The target was a DUF7723 domain-containing protein from Eubacteriales.

Target sequence: MKLQDKKKIADEADMIINGYAFTKKEDKVFVVHLESFHHVAVIFHDNIIETNMDEIECQIVLDYYHKNKEFLEKNYAEVL

Starting antibody Fv, with its heavy (HC) and light (LC) chains each numbered sequentially: VH: EVTLKESGPALVKPTQTLTLTCTFSGFSLSTLGMGLGWIRQPPGKALEWLANIYFNDSKFYNPSLKNRLTISKDTSKNQVVLTMTNMDPVDTATYYCARKTFDDFDVWGQGTMVTVSS VL: DIQMTQSPSSLSASVGDRVTITCLASEDISIRLAWYQQKPGKAPKLLIYAAKSLQSGVPSRFSGSGSGTDYTLTISSLQPEDFATYYCQQDFLTPLTFGGGTKVEIK

Predicted complex (target, then binder):
Amino acid sequence: MKLQDKKKIADEADMIINGYAFTKKEDKVFVVHLESFHHVAVIFHDNIIETNMDEIECQIVLDYYHKNKEFLEKNYAEVL
Amino acid sequence: EVTLKESGPALVKPTQTLTLTCTFSGFSLSTLGMGLGWIRQPPGKALEWLANIYFNDSKFYNPSLKNRLTISKDTSKNQVVLTMTNMDPVDTATYYCARKTFDDFDVWGQGTMVTVSS
Amino acid sequence: DIQMTQSPSSLSASVGDRVTITCLASEDISIRLAWYQQKPGKAPKLLIYAAKSLQSGVPSRFSGSGSGTDYTLTISSLQPEDFATYYCQQDFLTPLTFGGGTKVEIK
């Protein structure tokens, strides 16, 4: 992933937690690790369905997601 | 080596139910992030996505066919089954199963041609 | 639903030509786009995922670019084995949708 693409993803993210950008689109949440080039996940109904992350990273991402999921509503994300 | 193979009837009469089985090897559908999907292609036409099923039993269906499709898996047999009800001649197509990961559909079966005709 | 519009629908080219194929999404798909190659009587083969990531085993003459709604597949120097039909597919929203295809033929 090129630097310009990483900046675009970060700028358009609904929240960024410890280098993970979370973007909600309809019933999915797309997760990209901004420091890595290819660590990504897709969350659906509060669970990861697609990823190239290992189990440990997935649990970290899910913990961030569950603790902060209220910030994925557009109104809340703009306040932060 | 990852392989997938579609099996089912080559000929179906209108109104009948089509049942297709995807038998795969070289990966487990119980692996985190692993999925499998069905795609069809009418002769000479573009590809159309039908359904996905994931390791955690999450299921996605093409909304235009939602009431006609059922997808299920049997991980002990390395199989995924697609059922499509009320078949019509417009459903004549080659049906593919393919492994679905974050890298999209990275490995495909050879496809099976299904003809719907009286 | 996200509509994927490919252009051209077909093209004729010679070995060694640079070929470009475009794919326009009806809304922003955030680089979640794949390119497939399909030869007659065969299943599609994944070439590129995430708009620009080259699948393992795919020759480096294939490249992808684009963002937002506009995406391009490029073959830098067309080879005899590259005459095929190419499809784009978005993986951002359900239903997953494919472009109409681009047939690359021998001139």

All structures and binding outcomes described here were computed, not measured.

Bearing the HC Ser58Asp substitution, the binder in the first trial was predicted to bind the target far less strongly. In the starting design, this CDR-H2 serine rested against target Phe44, whereas the mutant could not be placed reliably on the target. A carboxylate is costly to strip of water, and a nonpolar ring probably offered little in return. The starting design remained the running best.

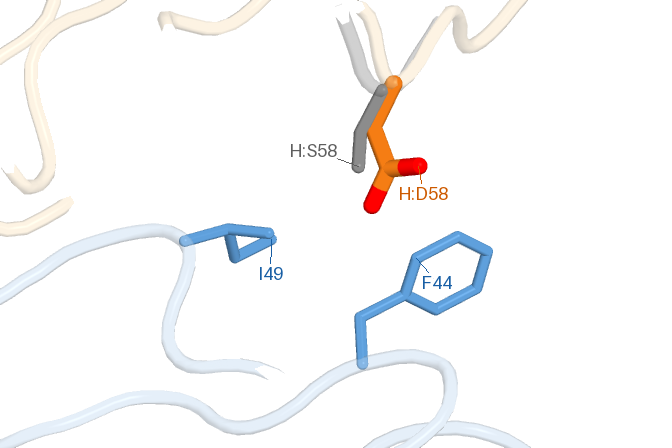
HC Ser58Asp is overlaid on the earlier pose, with the old side chain gray, the new one orange, and target Phe44 and Ile49 blue. Only one of the repeated predictions is pictured each time, with dashes for its possible hydrogen bonds; only those that persist from model to model count as bonds in the text.

The binder bearing HC Phe55Tyr and HC Phe102Ile was expected to stick far worse than the running best. HC Phe55 had leaned on target Ile49, while HC Phe102 in CDR-H3 had grazed target Val40, Glu50 and Thr51. No dependable complex emerged, so the effects of adding a hydroxyl and removing a ring could not be separated.

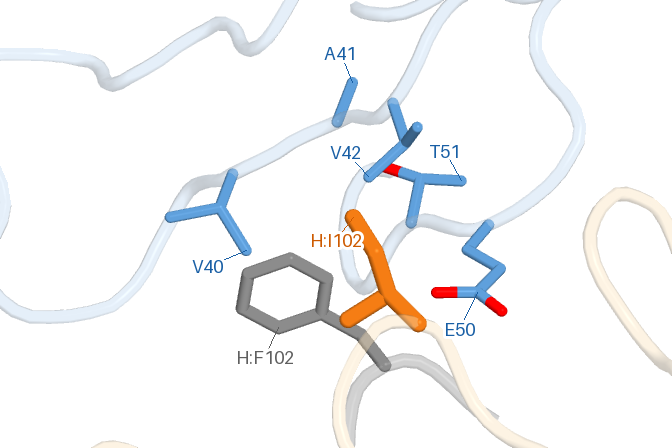
HC Phe102Ile is overlaid on the earlier pose near target Val40, Glu50 and Thr51.

HC Lys100Arg with LC Lys52His was a large predicted loss for binding. Both lysines had formed salt bridges, the first from CDR-H3 to target Glu50 and the second from CDR-L2 to target Asp5. Arginine keeps the charge but changes its geometry, and histidine is shorter and mostly neutral. Either might have disturbed a pairing, but the new contacts were too uncertain to tell.

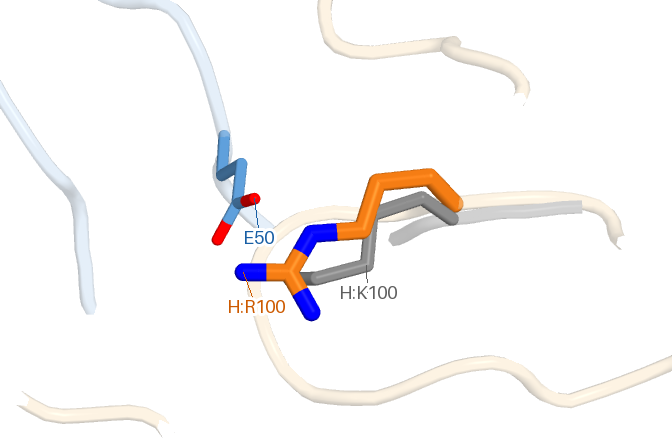
HC Lys100Arg is shown in the earlier pose beside target Glu50.

HC Phe102Gln with LC Phe92Tyr was predicted to be highly detrimental relative to the running best. LC Phe92 in CDR-L3 had lain against target Lys25 and Phe30, and HC Phe102 had sat loosely by target Val40. Both mutations added polarity near nonpolar surfaces, a possible reason why the variant found no convincing placement.

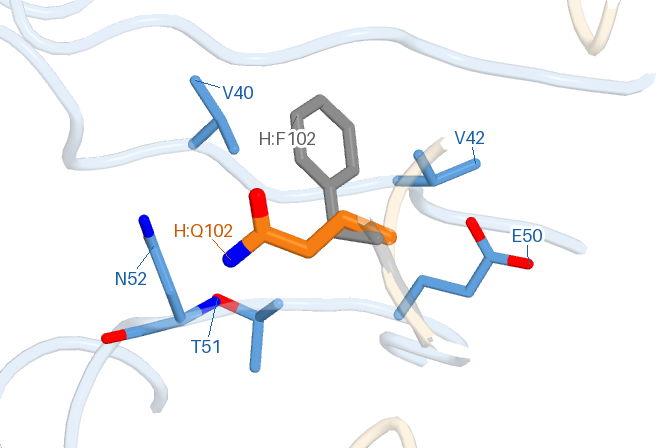
HC Phe102Gln is superimposed on the earlier pose near target Val40, Glu50 and Thr51.

The mutant with HC Asn56Asp and LC Leu93Pro was computationally classified as strongly affinity-reducing. The CDR-H2 asparagine had brushed target Asn47, Ile48 and Ile49, and the CDR-L3 leucine had covered target Lys25 and Glu26. The mutant's binding mode was unresolved. A new charge beside a target strand, or proline's restriction of the loop backbone, could have been responsible.

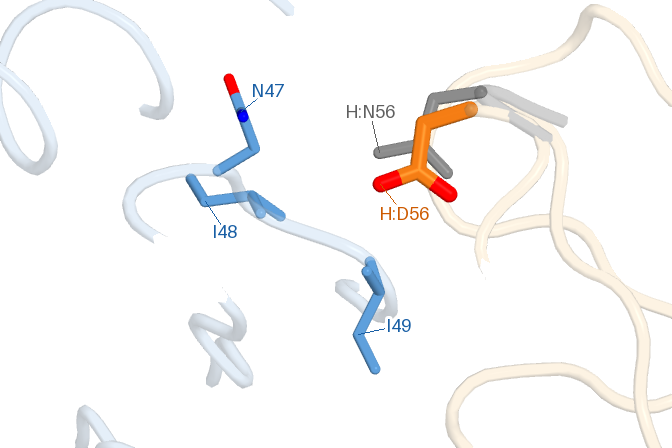
HC Asn56Asp is overlaid on the earlier pose beside target Asn47, Ile48 and Ile49.

When LC Arg32Phe was put into the binder, predicted affinity fell. The CDR-L1 arginine had lain against target Phe30, and its replacement yielded no trustworthy complex. Pairing two rings can look attractive, but arginine's flexible reach and positive charge may have suited this spot better.

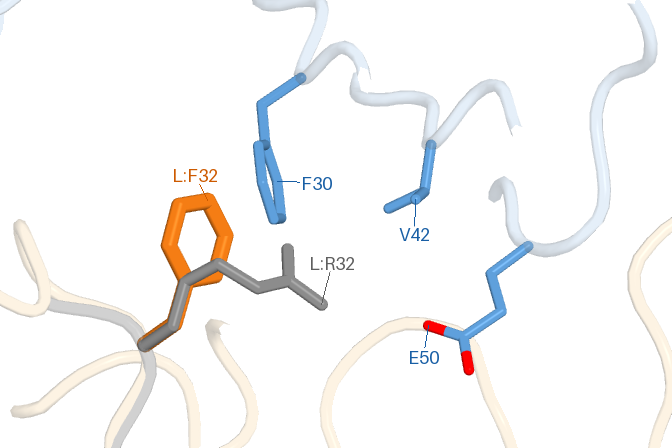
LC Arg32Phe is shown in the earlier pose with target Phe30, Val42 and Glu50.

Bearing HC Phe102Lys, the binder was predicted to bind far less strongly. The ring's light contacts with target Val40, Glu50 and Thr51 gave way to an uncertain placement. Although an acidic residue lay nearby, this lone mutation suggested that the site preferred a nonpolar group to a positive charge.

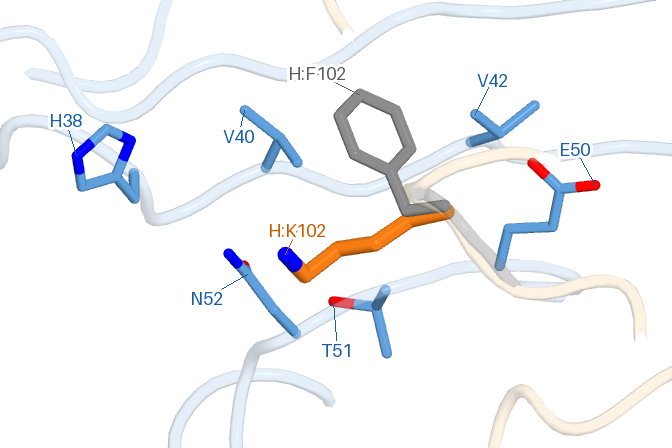
HC Phe102Lys is superimposed on the earlier pose near target Val40, Glu50 and Thr51.

The binder bearing HC Phe55Val and LC Arg32Trp was expected to stick much worse than the running best. The original residues had met target Ile49 and Phe30, respectively, and no reliable contacts could be assigned to their replacements. Valine may have been too short or tryptophan too bulky, though the trial isolated neither.

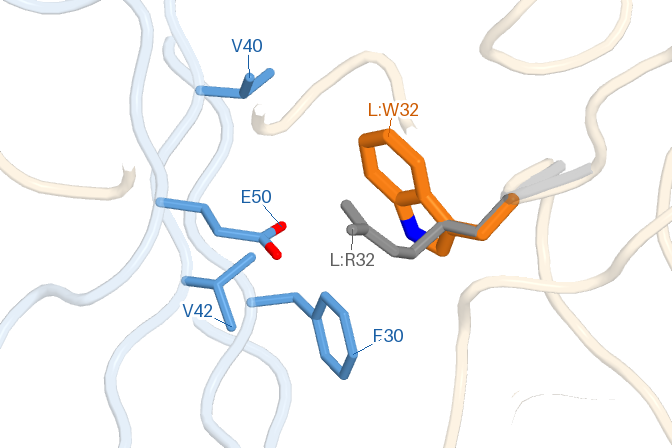
LC Arg32Trp is overlaid on the earlier pose near target Phe30, Val40, Val42 and Glu50.

HC Phe55Tyr with LC Lys52His was a large predicted gain for binding. The tyrosine kept the contact with target Ile49 and added a hydrogen bond to the backbone of target Ile48. The histidine gave up the salt bridge to target Asp5 and only skimmed that residue. The new bond plausibly helped, but each mutation had already appeared in a pair that fared badly, and the contacts did not explain the difference. This variant became the running best.

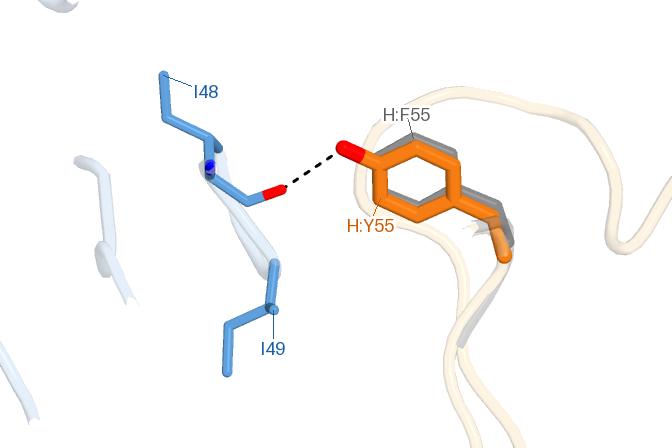
HC Phe55Tyr is shown with target Ile48 and Ile49.

HC Phe102Ile was predicted to be beneficial relative to the running best. In that design, HC Phe102 sat snugly against target Val40, Thr51 and Asn52. Isoleucine kept those contacts and added target Glu50, suggesting that a branched nonpolar side chain fitted better than a flat ring. It was carried forward. The same two HC mutations had fared badly while LC Lys52 was present, so their effect apparently depended on the background.

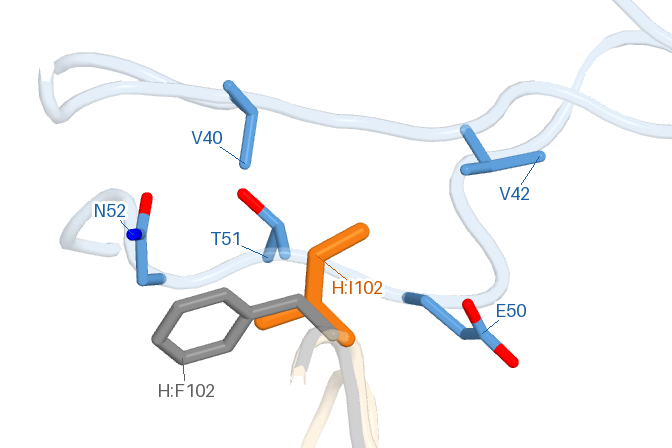
HC Phe102Ile is shown among target Val40, Val42, Glu50, Thr51 and Asn52.

The mutant with HC Ile102Phe and LC Glu27Asp was computationally classified as affinity-reducing. Restoring the ring removed the packing against target Glu50, while the shorter acid in CDR-L1 lost a faint contact with target Lys25. This agreed with the preceding trial, although the LC mutation may also have contributed. Neither was kept.

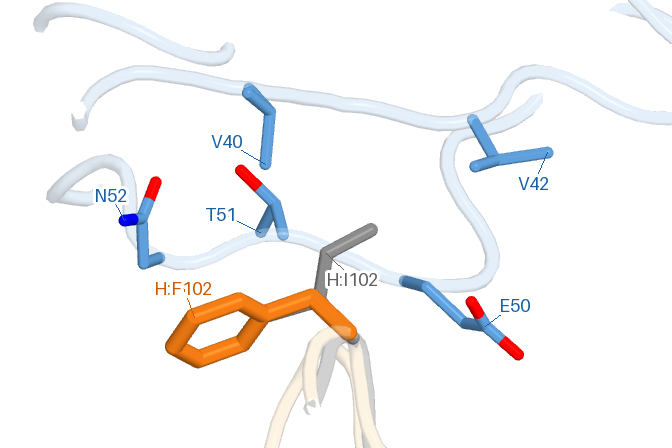
HC Ile102Phe is shown among target Val40, Val42, Glu50, Thr51 and Asn52.

When HC Tyr55Phe and HC Ser58Val were put into the binder, predicted affinity roughly held. The phenylalanine lost the backbone hydrogen bond but lay against target Ile48 and Ile49, and the valine reached target Ile49 as well as Phe44. Elsewhere, HC Asn56 gained a hydrogen bond to the backbone of target Ile48, HC Leu32 met target Thr51, and LC Ile31 met target Asp5. These additions may have offset the missing hydroxyl. The running best was unchanged.

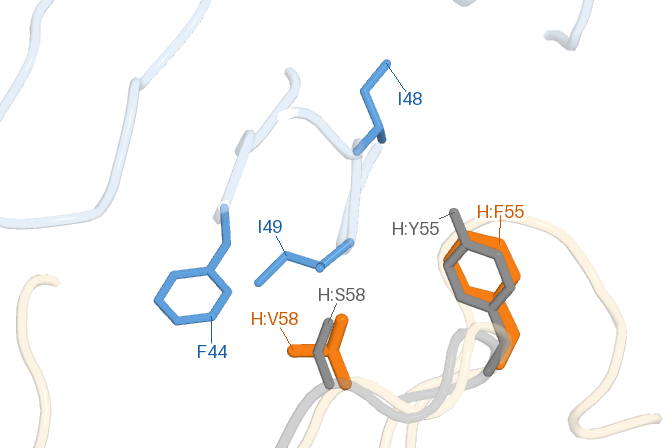
HC Tyr55Phe and HC Ser58Val are shown with target Phe44, Ile48 and Ile49.

Bearing HC Met34Trp and HC Ile102Tyr, the binder was predicted to bind far less strongly. The CDR-H1 methionine had just reached target Ile49, and the isoleucine had nestled against target Val40 and Glu50 through Asn52. Both replacements were larger, so crowding may explain why no credible complex formed.

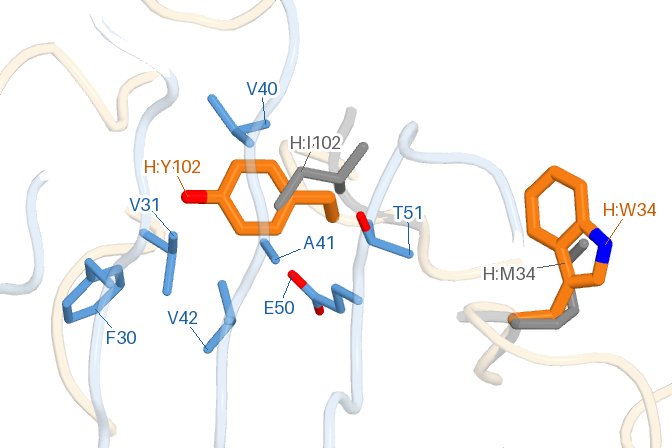
HC Met34Trp and HC Ile102Tyr are overlaid on the earlier pose near target Phe30, Val40, Glu50 and Thr51.

The binder bearing LC Ile31Leu and LC His52Asp was expected to stick better than the running best. Leucine turned glancing contacts with target Met1 and Asp5 into close packing. Aspartate traded histidine's marginal contact with target Asp5 for a hydrogen bond to the backbone of target Met1. Different branching and a good hydrogen-bond acceptor seemed to secure the target's N-terminal end, and both mutations were carried forward.

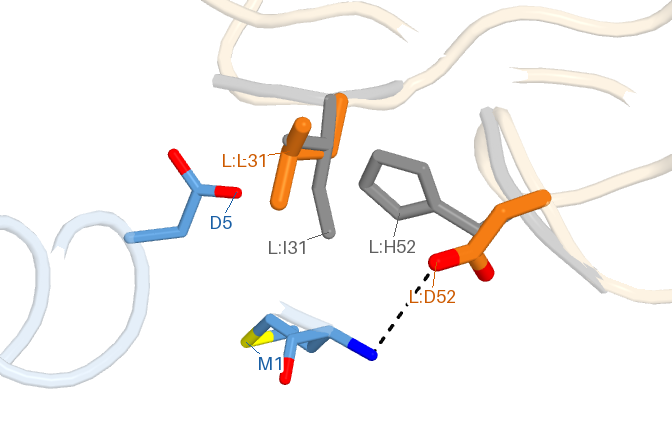
LC Ile31Leu and LC His52Asp are shown with target Met1 and Asp5.

HC Gly33Trp with LC Phe92Tyr was a large predicted loss for binding. The CDR-H1 glycine had bordered target Ile49, Glu50 and Thr51, and the phenylalanine had pressed against target Lys25 and Phe30. The variant had no well-defined placement. Tryptophan probably lacked room, though LC Phe92Tyr had also featured in an earlier losing pair.

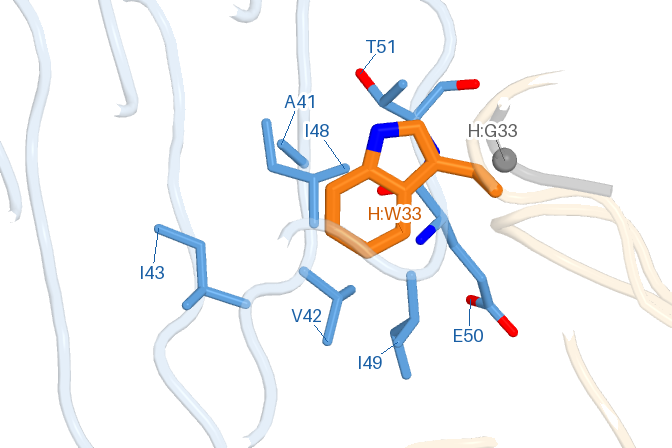
HC Gly33Trp is superimposed on the earlier pose near target Val42, Ile49, Glu50 and Thr51.

LC Leu31Thr with LC Asp52His was predicted to be highly detrimental relative to the running best. The packing against target Met1 and Asp5 disappeared along with the backbone hydrogen bond. Neither new residue kept a consistent contact, and the binder shifted on the target, suggesting that the pair had helped hold its orientation.

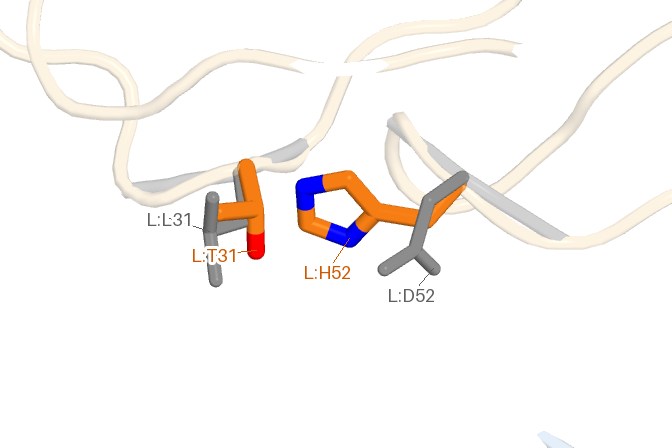
LC Leu31Thr and LC Asp52His are shown with the old binder laid onto the new pose and no target residue close enough to draw.

The mutant with HC Thr101Ile and LC Thr94Ser was computationally classified as strongly affinity-reducing. HC position 101 lost its slight contact with target Glu50, and LC position 94 grazed target Glu26 instead of Lys28. LC Asp91 gained a salt bridge to target Lys28, but HC Asp103 came close to target Glu50. Repulsion between those two acids may have outweighed the new bridge, and neither mutation was kept.

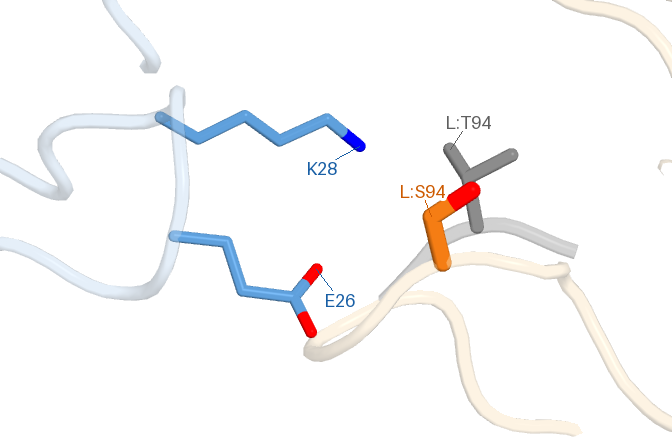
LC Thr94Ser is shown with target Glu26 and Lys28.

The best design overall carried HC Phe55Tyr, HC Phe102Ile, LC Ile31Leu and LC Lys52Asp. Its interface was modelled with confidence, and it was predicted to bind far better than the start.

Final sequence: VH: EVTLKESGPALVKPTQTLTLTCTFSGFSLSTLGMGLGWIRQPPGKALEWLANIYYNDSKFYNPSLKNRLTISKDTSKNQVVLTMTNMDPVDTATYYCARKTIDDFDVWGQGTMVTVSS VL: DIQMTQSPSSLSASVGDRVTITCLASEDISLRLAWYQQKPGKAPKLLIYAADSLQSGVPSRFSGSGSGTDYTLTISSLQPEDFATYYCQQDFLTPLTFGGGTKVEIK

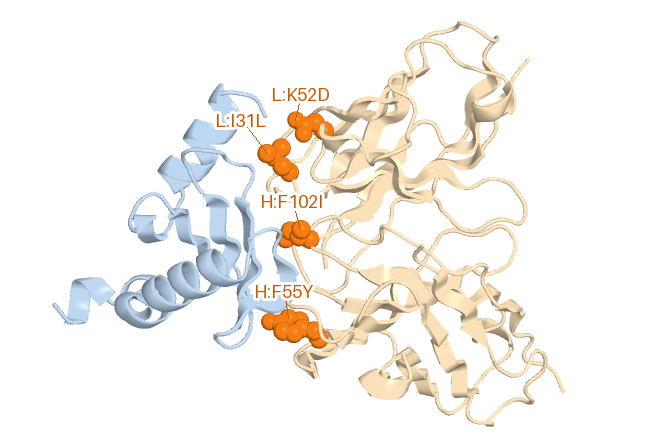
The final complex is shown with the target pale blue, the binder pale orange and the side chains that differ from the start as orange spheres.

Against this target, the predictions favored aromatic residues along the strand containing target Ile48, Ile49 and Glu50. HC Tyr54, Tyr55 and Phe60 surrounded target Ile49, while HC Tyr54 and Lys100 gave target Glu50 a hydrogen bond and a salt bridge. The backbone of target Ile48 could be engaged by HC Tyr55 or, in a comparable variant, by HC Asn56. Isoleucine was preferred at HC position 102, and a small uncharged residue suited HC position 58 beside target Phe44.

On the LC, the favored design held the target's N-terminal end with Leu31 and Asp52 together. LC Arg32 and Phe92 met target Phe30, LC Leu93 covered target Lys25 and Glu26, and LC Glu27 and Asp28 paired with target Lys25 and Lys8, respectively.

The predictions argued most directly against aspartate at HC position 58, lysine at HC position 102 and phenylalanine at LC position 32. Tryptophan in CDR-H1 and tyrosine at LC position 92 also looked best avoided, although that evidence came only from paired mutations, whose effects could change with their partners.